The starting design was an antibody Fv directed at a DUF211 domain-containing protein from Gammaproteobacteria. All structures and binding effects described here were computed, not measured in a laboratory.

Target: MAIIRRIILDVLKPHQPKASEFAMTLADLGNEYQVHLAVIEVDENTESVQLEIKAPNINFELVQAAIIDMGASLHSIDEVDAISQSKFSQQD

Starting design: VH: EVQLVESGGGLVQPGGSLRLSCAASGFPIRKFGMNWVRQAPGKGLEWVGEIKSRPHSDTTHYAESVKGRFTISRDDSKNSLYLQMNSLKTEDTAVYYCARQGAVYSLWDDPELYESPWGQGTTVTVSS VL: DIVMTQTPLSLSVTPGQPASISCKSSQSLVTSNGYTLFNWVLQKPGQSPQRLIYEASNRASGVPDRFSGSGSGTDFTLKISRVEAEDVGVYYCMQELKGTTFGQGTKLEIK

A model of the two together, with the target as the first chain:
Amino acid sequence: MAIIRRIILDVLKPHQPKASEFAMTLADLGNEYQVHLAVIEVDENTESVQLEIKAPNINFELVQAAIIDMGASLHSIDEVDAISQSKFSQQD
Amino acid sequence: EVQLVESGGGLVQPGGSLRLSCAASGFPIRKFGMNWVRQAPGKGLEWVGEIKSRPHSDTTHYAESVKGRFTISRDDSKNSLYLQMNSLKTEDTAVYYCARQGAVYSLWDDPELYESPWGQGTTVTVSS
Amino acid sequence: DIVMTQTPLSLSVTPGQPASISCKSSQSLVTSNGYTLFNWVLQKPGQSPQRLIYEASNRASGVPDRFSGSGSGTDFTLKISRVEAEDVGVYYCMQELKGTTFGQGTKLEIK
């Protein structure tokens, strides 16, 4: 079974929550989540962000749900790094 | 490295049409807002219009002086921006630049995202 | 439309001396979450424009620290602590909140 180790997303968010709060909420979704966020374009009411998440095992459904819960929308999945889970679980 | 290169300028009669191109490299053009800006001989910079990034629905906005005559479009497969100019007037004579808006904020230091490159410009001359 | 009013329109400075350029916008350039969508742009003779300052006070990559921007809301200032010969050109203030609008430009010359 494969797992996701890294994703890069394009997200449109309202100005609130602020970028730092948005990133912290996503980082709290799982163990050892590292979240990087850049605000690429701003208009009067919204901002587009590039979002990078790295973790040992990313739960994409939770990430997407959290994005929606904060009033944002996912516009594209630009990069996905996946790895076979059998390389980790079967060696021990 | 991010780079923008304009082309398609030339001499055209009043009432004519011309299409300018802006080829982008080093970044996906769909992710950033893009501007067309012009500069008439001996004059300052004048905004022509913009196309918003794909997340902002590719919305276009134009300066009043060109609205209804000029159309901005983007072709993501060719990583290119276009300016279609119709019903050209002598006051449209200028050097035309394309420019990328830079990122506004980042949690980490991402200097490439903050770059706001301009092309070299392409000259449009509208005269009888 | 947002109007950007730049002063002075022309500036002649002895090398090594400071320079200051002001820009006023017809309305606030600050978003509800605190972004200030204001920039300074320089066009050197014979060159394409280049961004100097973004978000009112942040120097773009490669811009010397003698350049500083300040201000918020509607009133903005660009300062050059010690003008050098390479600083000649036309300086434009620029807003990006609603479309884009430039000031008239300030031509900086060396005495």

Binder residues carry H: (heavy) or L: (light), target residues have no prefix, and numbering is sequential along each chain.

CDR-H3 lay along a target strand, with H:V104 and H:Y105 forming backbone hydrogen bonds to V39, and H:L107 to L37. H:F32 and H:A103 rested against I40. In CDR-H1, H:R30 and H:K31 faced the acidic D10 and D78, while H:S53 and H:H56 of CDR-H2 hydrogen-bonded to E41. CDR-L1 reached H15 and E47, chiefly through L:N33 and L:Y35.

## Round 1

H:P55I/H:Y105F/H:S106F left predicted binding essentially unchanged. Isoleucine kept proline's contacts and added V11 and L12. However, H:F105 lost the backbone bond to V39, and H:F106 lost serine's hydrogen bond to H36, so gains and losses may have cancelled. The start remained the incumbent.

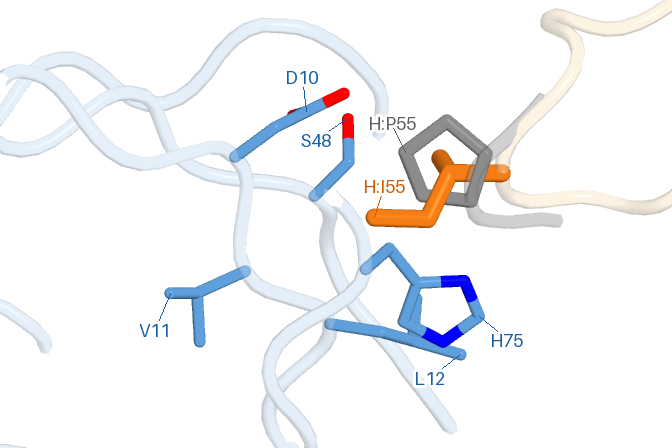
H:P55I beside D10, V11 and L12, with the old side chain gray, the new one orange and target residues blue. In every panel, a dashed line is a polar contact in that particular model; a bond that most other predictions lack is treated as absent in the text.

## Round 2

H:G102S/H:A103E/L:N33R was predicted to impair binding severely. The complex could not be modelled reliably, so no new contacts explain this. Glutamate may suit hydrophobic I40 poorly, and arginine may not reproduce asparagine's hydrogen bonds to H15 and E47.

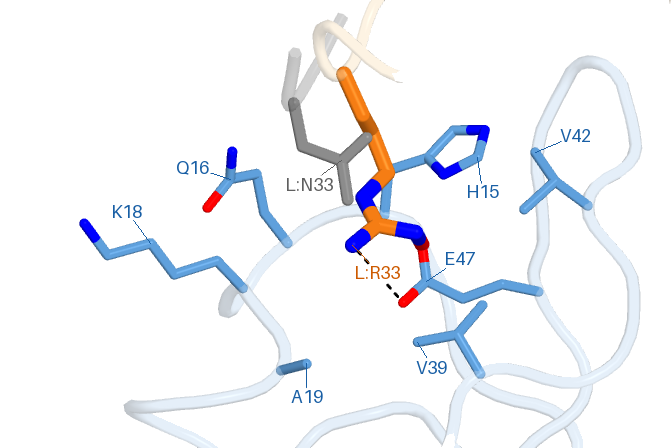
L:N33R near H15, Q16 and E47.

## Round 3

H:F32W/H:S53K/H:Y105F was computed to be roughly neutral and was not kept. Tryptophan stayed against I40. Lysine exchanged serine's side-chain bond to E41 for a D10 salt bridge and an S48 hydrogen bond. H:F105 retained tyrosine's contacts this time, suggesting that the hydroxyl is dispensable.

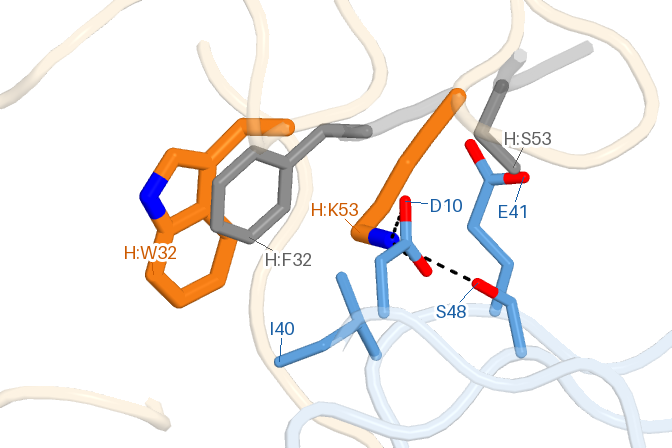
H:S53K/H:F32W with D10, I40, E41 and S48.

## Round 4

With H:K31I/H:W108Y/L:N33T, predicted binding was about the same, and the incumbent stayed. Isoleucine gave up the D78 salt bridge, while tyrosine took tryptophan's place against H36. Threonine still hydrogen-bonded to E47 but no longer to H15. The lost polar contacts appeared expendable in this combination.

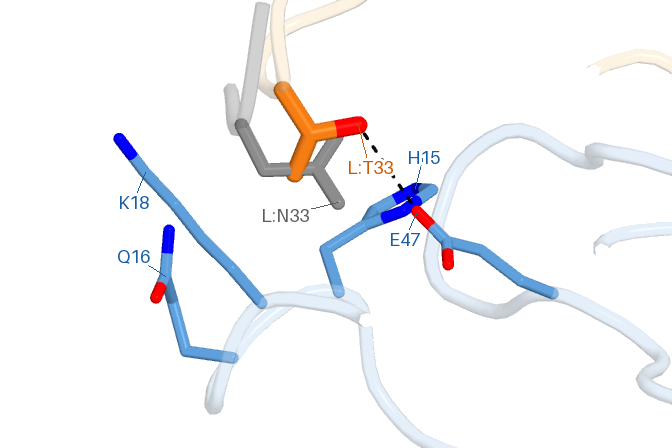
L:N33T near H15 and E47.

## Round 5

Predicted binding was reduced by H:A103D/L:S32G/L:N33V. No dependable model of the complex emerged, leaving the cause uncertain. An acid again replaced the alanine beside I40, and valine lacks the polar side chain that had bonded to H15 and E47.

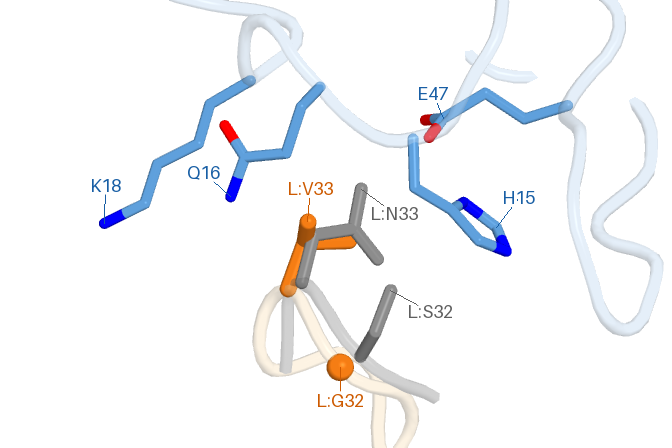
L:N33V/L:S32G with H15, Q16 and E47.

## Round 6

H:S53D/H:V104L/L:N33S was computed to be unfavorable. Aspartate put a negative charge next to E41, where serine had made hydrogen bonds, probably causing repulsion. H:L104 contacted I40 but lost the backbone pairing with V39. L:S33 still bonded to H15 and E47, making it a less likely cause.

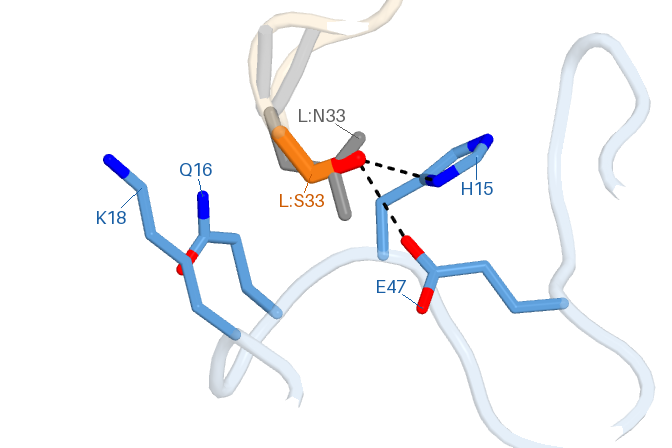
L:N33S beside H15 and E47.

## Round 7

H:P55I/H:S106G/L:E96R improved predicted binding and became the incumbent. Isoleucine again extended the nonpolar contact to V11 and L12. Glycine gave up the H36 hydrogen bond, though nearby H:W108 gained contact with L37. L:R96 only grazed I40, but its charge may suit this acidic surface. No single substitution can be credited.

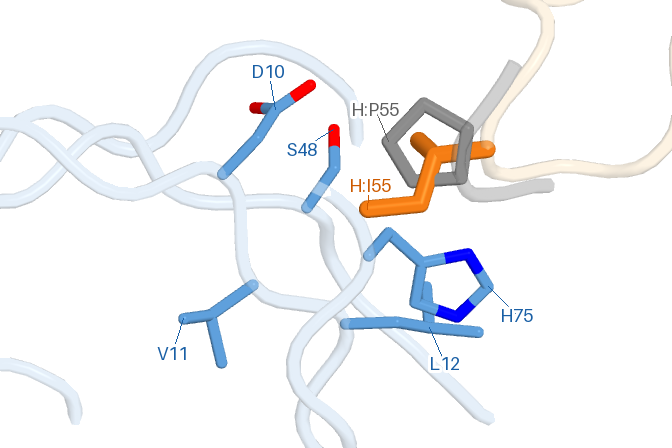
H:P55I among D10, V11, L12 and H75.

## Round 8

H:K31H/H:A103Y/H:G106L sharply reduced predicted binding. Histidine lost the D78 salt bridge, and leucine hardly reached A38. Tyrosine formed a backbone bond with I40 and contacted V42, but H:K52, H:S53 and H:H56 all lost contacts with E41. Extra bulk in CDR-H3 may have displaced CDR-H2.

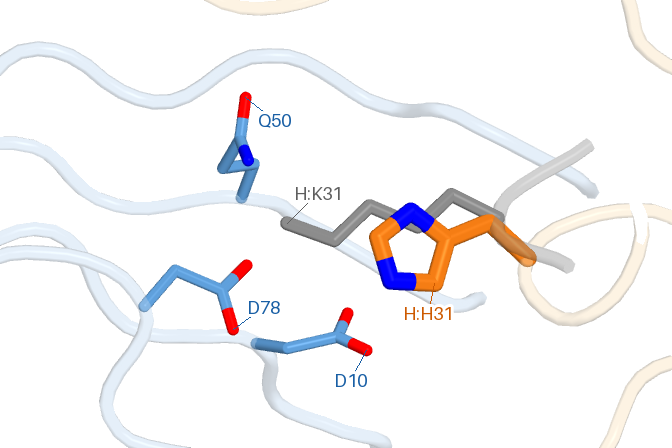
H:K31H with D10, Q50 and D78.

## Round 9

H:Y105V/H:W108L/L:Y35F was predicted to impair binding. Valine kept the V39 backbone bond but no longer reached A19, and leucine lost tryptophan's contacts with I8, L51 and E52. Phenylalanine lacked the hydroxyl that had bonded to E47. Each smaller side chain gave something up, which plausibly explains the decline.

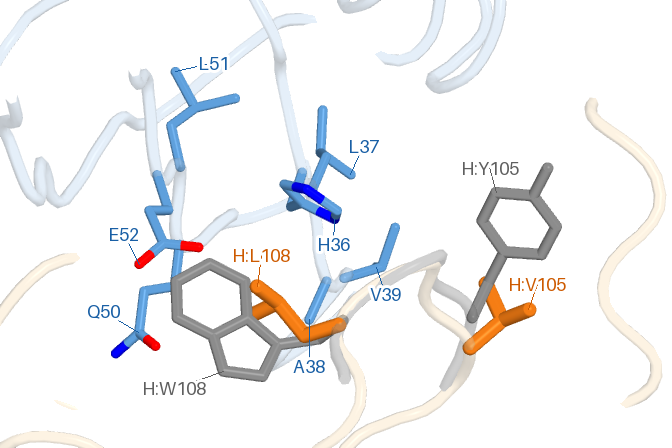
H:W108L/H:Y105V along H36, L37, A38 and V39.

## Round 10

H:W108R/L:T31L/L:S32D was computed to be favorable and was carried forward. Arginine preserved much of tryptophan's packing while adding an E52 salt bridge and a Q50 hydrogen bond, which may have outweighed its closeness to the positive R6. Leucine settled against V42, which threonine had only brushed. L:D32 made no lasting target contact.

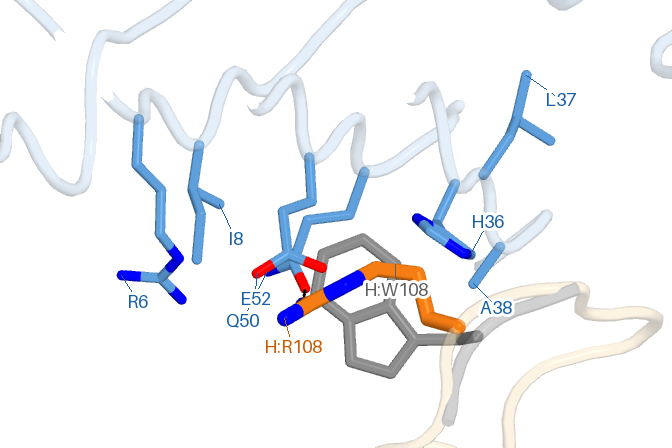
H:W108R with R6, H36, Q50 and E52.

## Round 11

Under H:H56R/H:R108W/L:A60D, predicted binding was reduced. H:R56 formed salt bridges with E41 and D43, where histidine had offered packing and hydrogen bonds. Restoring tryptophan removed the E52 salt bridge and Q50 hydrogen bond, a plausible source of the loss. Neither L:A60 nor L:D60 engaged the target steadily.

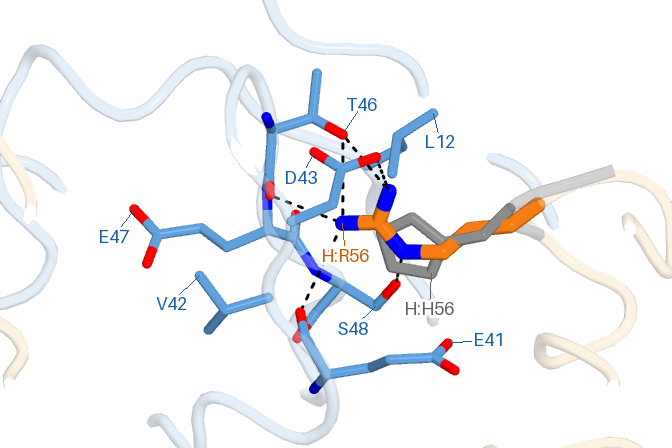
H:H56R near E41, D43, T46 and S48.

## Round 12

H:K52T/H:Y105F/H:G106N was computed to be unfavorable. Threonine scarcely reached E41 and lost lysine's hydrogen bond to the V42 backbone. H:F105 kept the V39 pairing and added A19, while H:N106 rested on A38. Losing a long, positive side chain beside E41 may have outweighed these gains, although the bonds from H:H56 also rearranged.

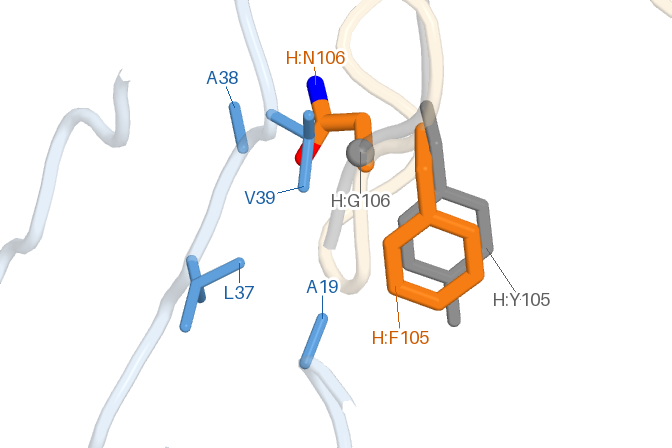
H:Y105F/H:G106N with A19, A38 and V39.

## Round 13

H:H56R/H:G106S/H:P111D was predicted to improve binding and replaced the incumbent. Arginine again bridged E41 and D43, this time with H:R108 still paired to E52. Serine firmed up glycine's faint contact with A38, and aspartate hydrogen-bonded to H36, which proline had not engaged. The contrast with round 11 suggests that H:R56 was not the liability there, though its own contribution was not isolated.

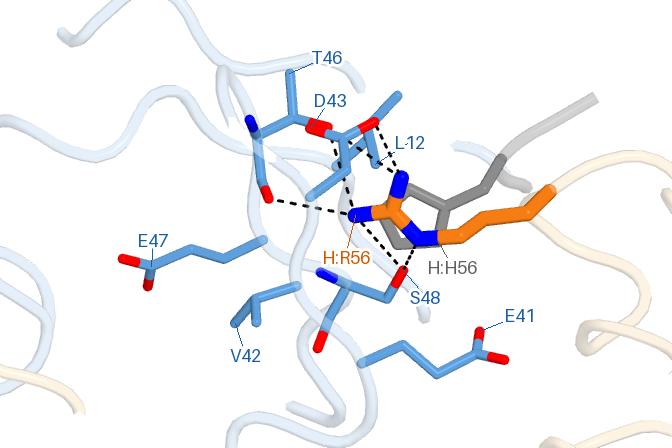
H:H56R beside E41, D43, T46 and S48.

## Round 14

Predicted binding was greatly reduced with H:G102Y/H:S106F/H:D111S. Tyrosine, like glycine, only skimmed I40. H:F106 lost the A38 contact, H:S111 lost the H36 bond, and H:L107 no longer paired with the L37 backbone. The added rings may have distorted CDR-H3, although H:S106F had been tolerated in round 1.

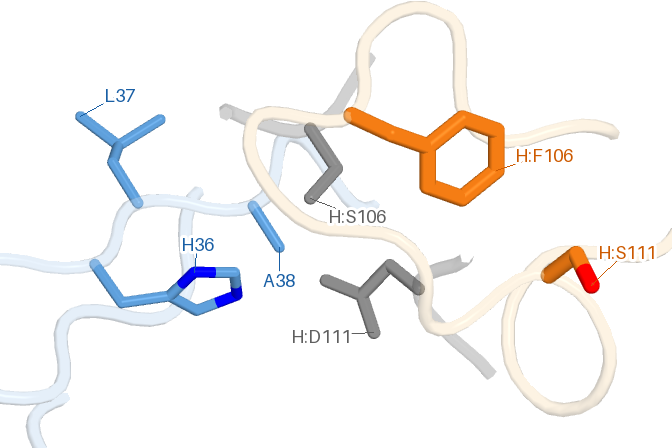
H:S106F/H:D111S near H36, L37 and A38.

## Round 15

H:S53Y/H:S106Y/H:R108S was computed to be strongly unfavorable. H:Y53 gained a hydrogen bond to D10 but lost the side-chain bond to E41. H:Y106 lay against L37 and A38, while neighboring H:L107 lost its packing against H36 and L37. H:S108 could not keep the E52 salt bridge. The new aromatic contacts apparently did not repay these losses.

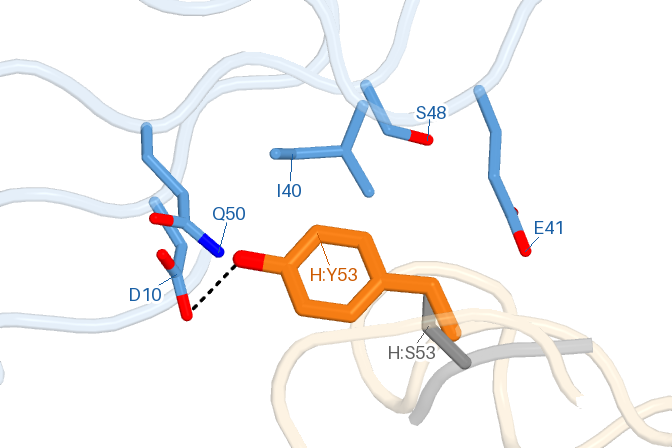
H:S53Y with D10, I40, E41 and S48.

## Final design

The round 13 design was the best overall, with a confidently modelled interface and predicted binding far better than that of the start. It carried H:P55I/H:H56R/H:W108R/H:P111D/L:T31L/L:S32D/L:E96R, with H:S106 restored.

Final design: VH: EVQLVESGGGLVQPGGSLRLSCAASGFPIRKFGMNWVRQAPGKGLEWVGEIKSRIRSDTTHYAESVKGRFTISRDDSKNSLYLQMNSLKTEDTAVYYCARQGAVYSLRDDDELYESPWGQGTTVTVSS VL: DIVMTQTPLSLSVTPGQPASISCKSSQSLVLDNGYTLFNWVLQKPGQSPQRLIYEASNRASGVPDRFSGSGSGTDFTLKISRVEAEDVGVYYCMQRLKGTTFGQGTKLEIK

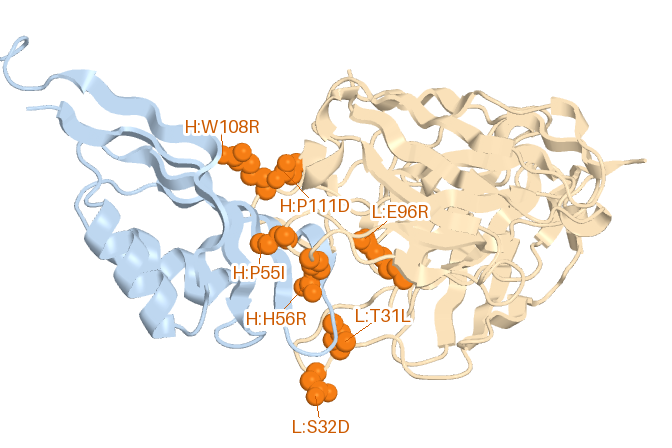
The final complex, with the target pale blue, the binder pale orange and side chains that differ from the start as orange spheres.

## What this target wants

The predictions favor a CDR-H3 whose backbone pairs with L37 and V39 through H:V104, H:Y105 and H:L107. Either tyrosine or phenylalanine can reach A19 from H:105. Small residues appear safest nearby, with alanine at H:103 and serine or glycine at H:106. Every variant with an acid or a ring at H:103 fared worse, and those with a larger residue at H:106 were neutral at best.

Around this strand, the predictions favor long, positive side chains facing the target's acids: H:R56 at E41 and D43, H:R108 at E52, and H:K52 beside E41. H:K31 bridges D10 and D78 but appeared replaceable. Aliphatic side chains suit the nonpolar patches, with H:I55 on V11 and L12 and L:L31 on V42. Hydrogen-bonding groups suit H:53, H:111, L:33 and L:35.

The models argue against an acid at H:53 next to E41, crowding within CDR-H3, and short side chains at H:52 or H:108. Because substitutions always came in groups, each of these preferences remains an inference.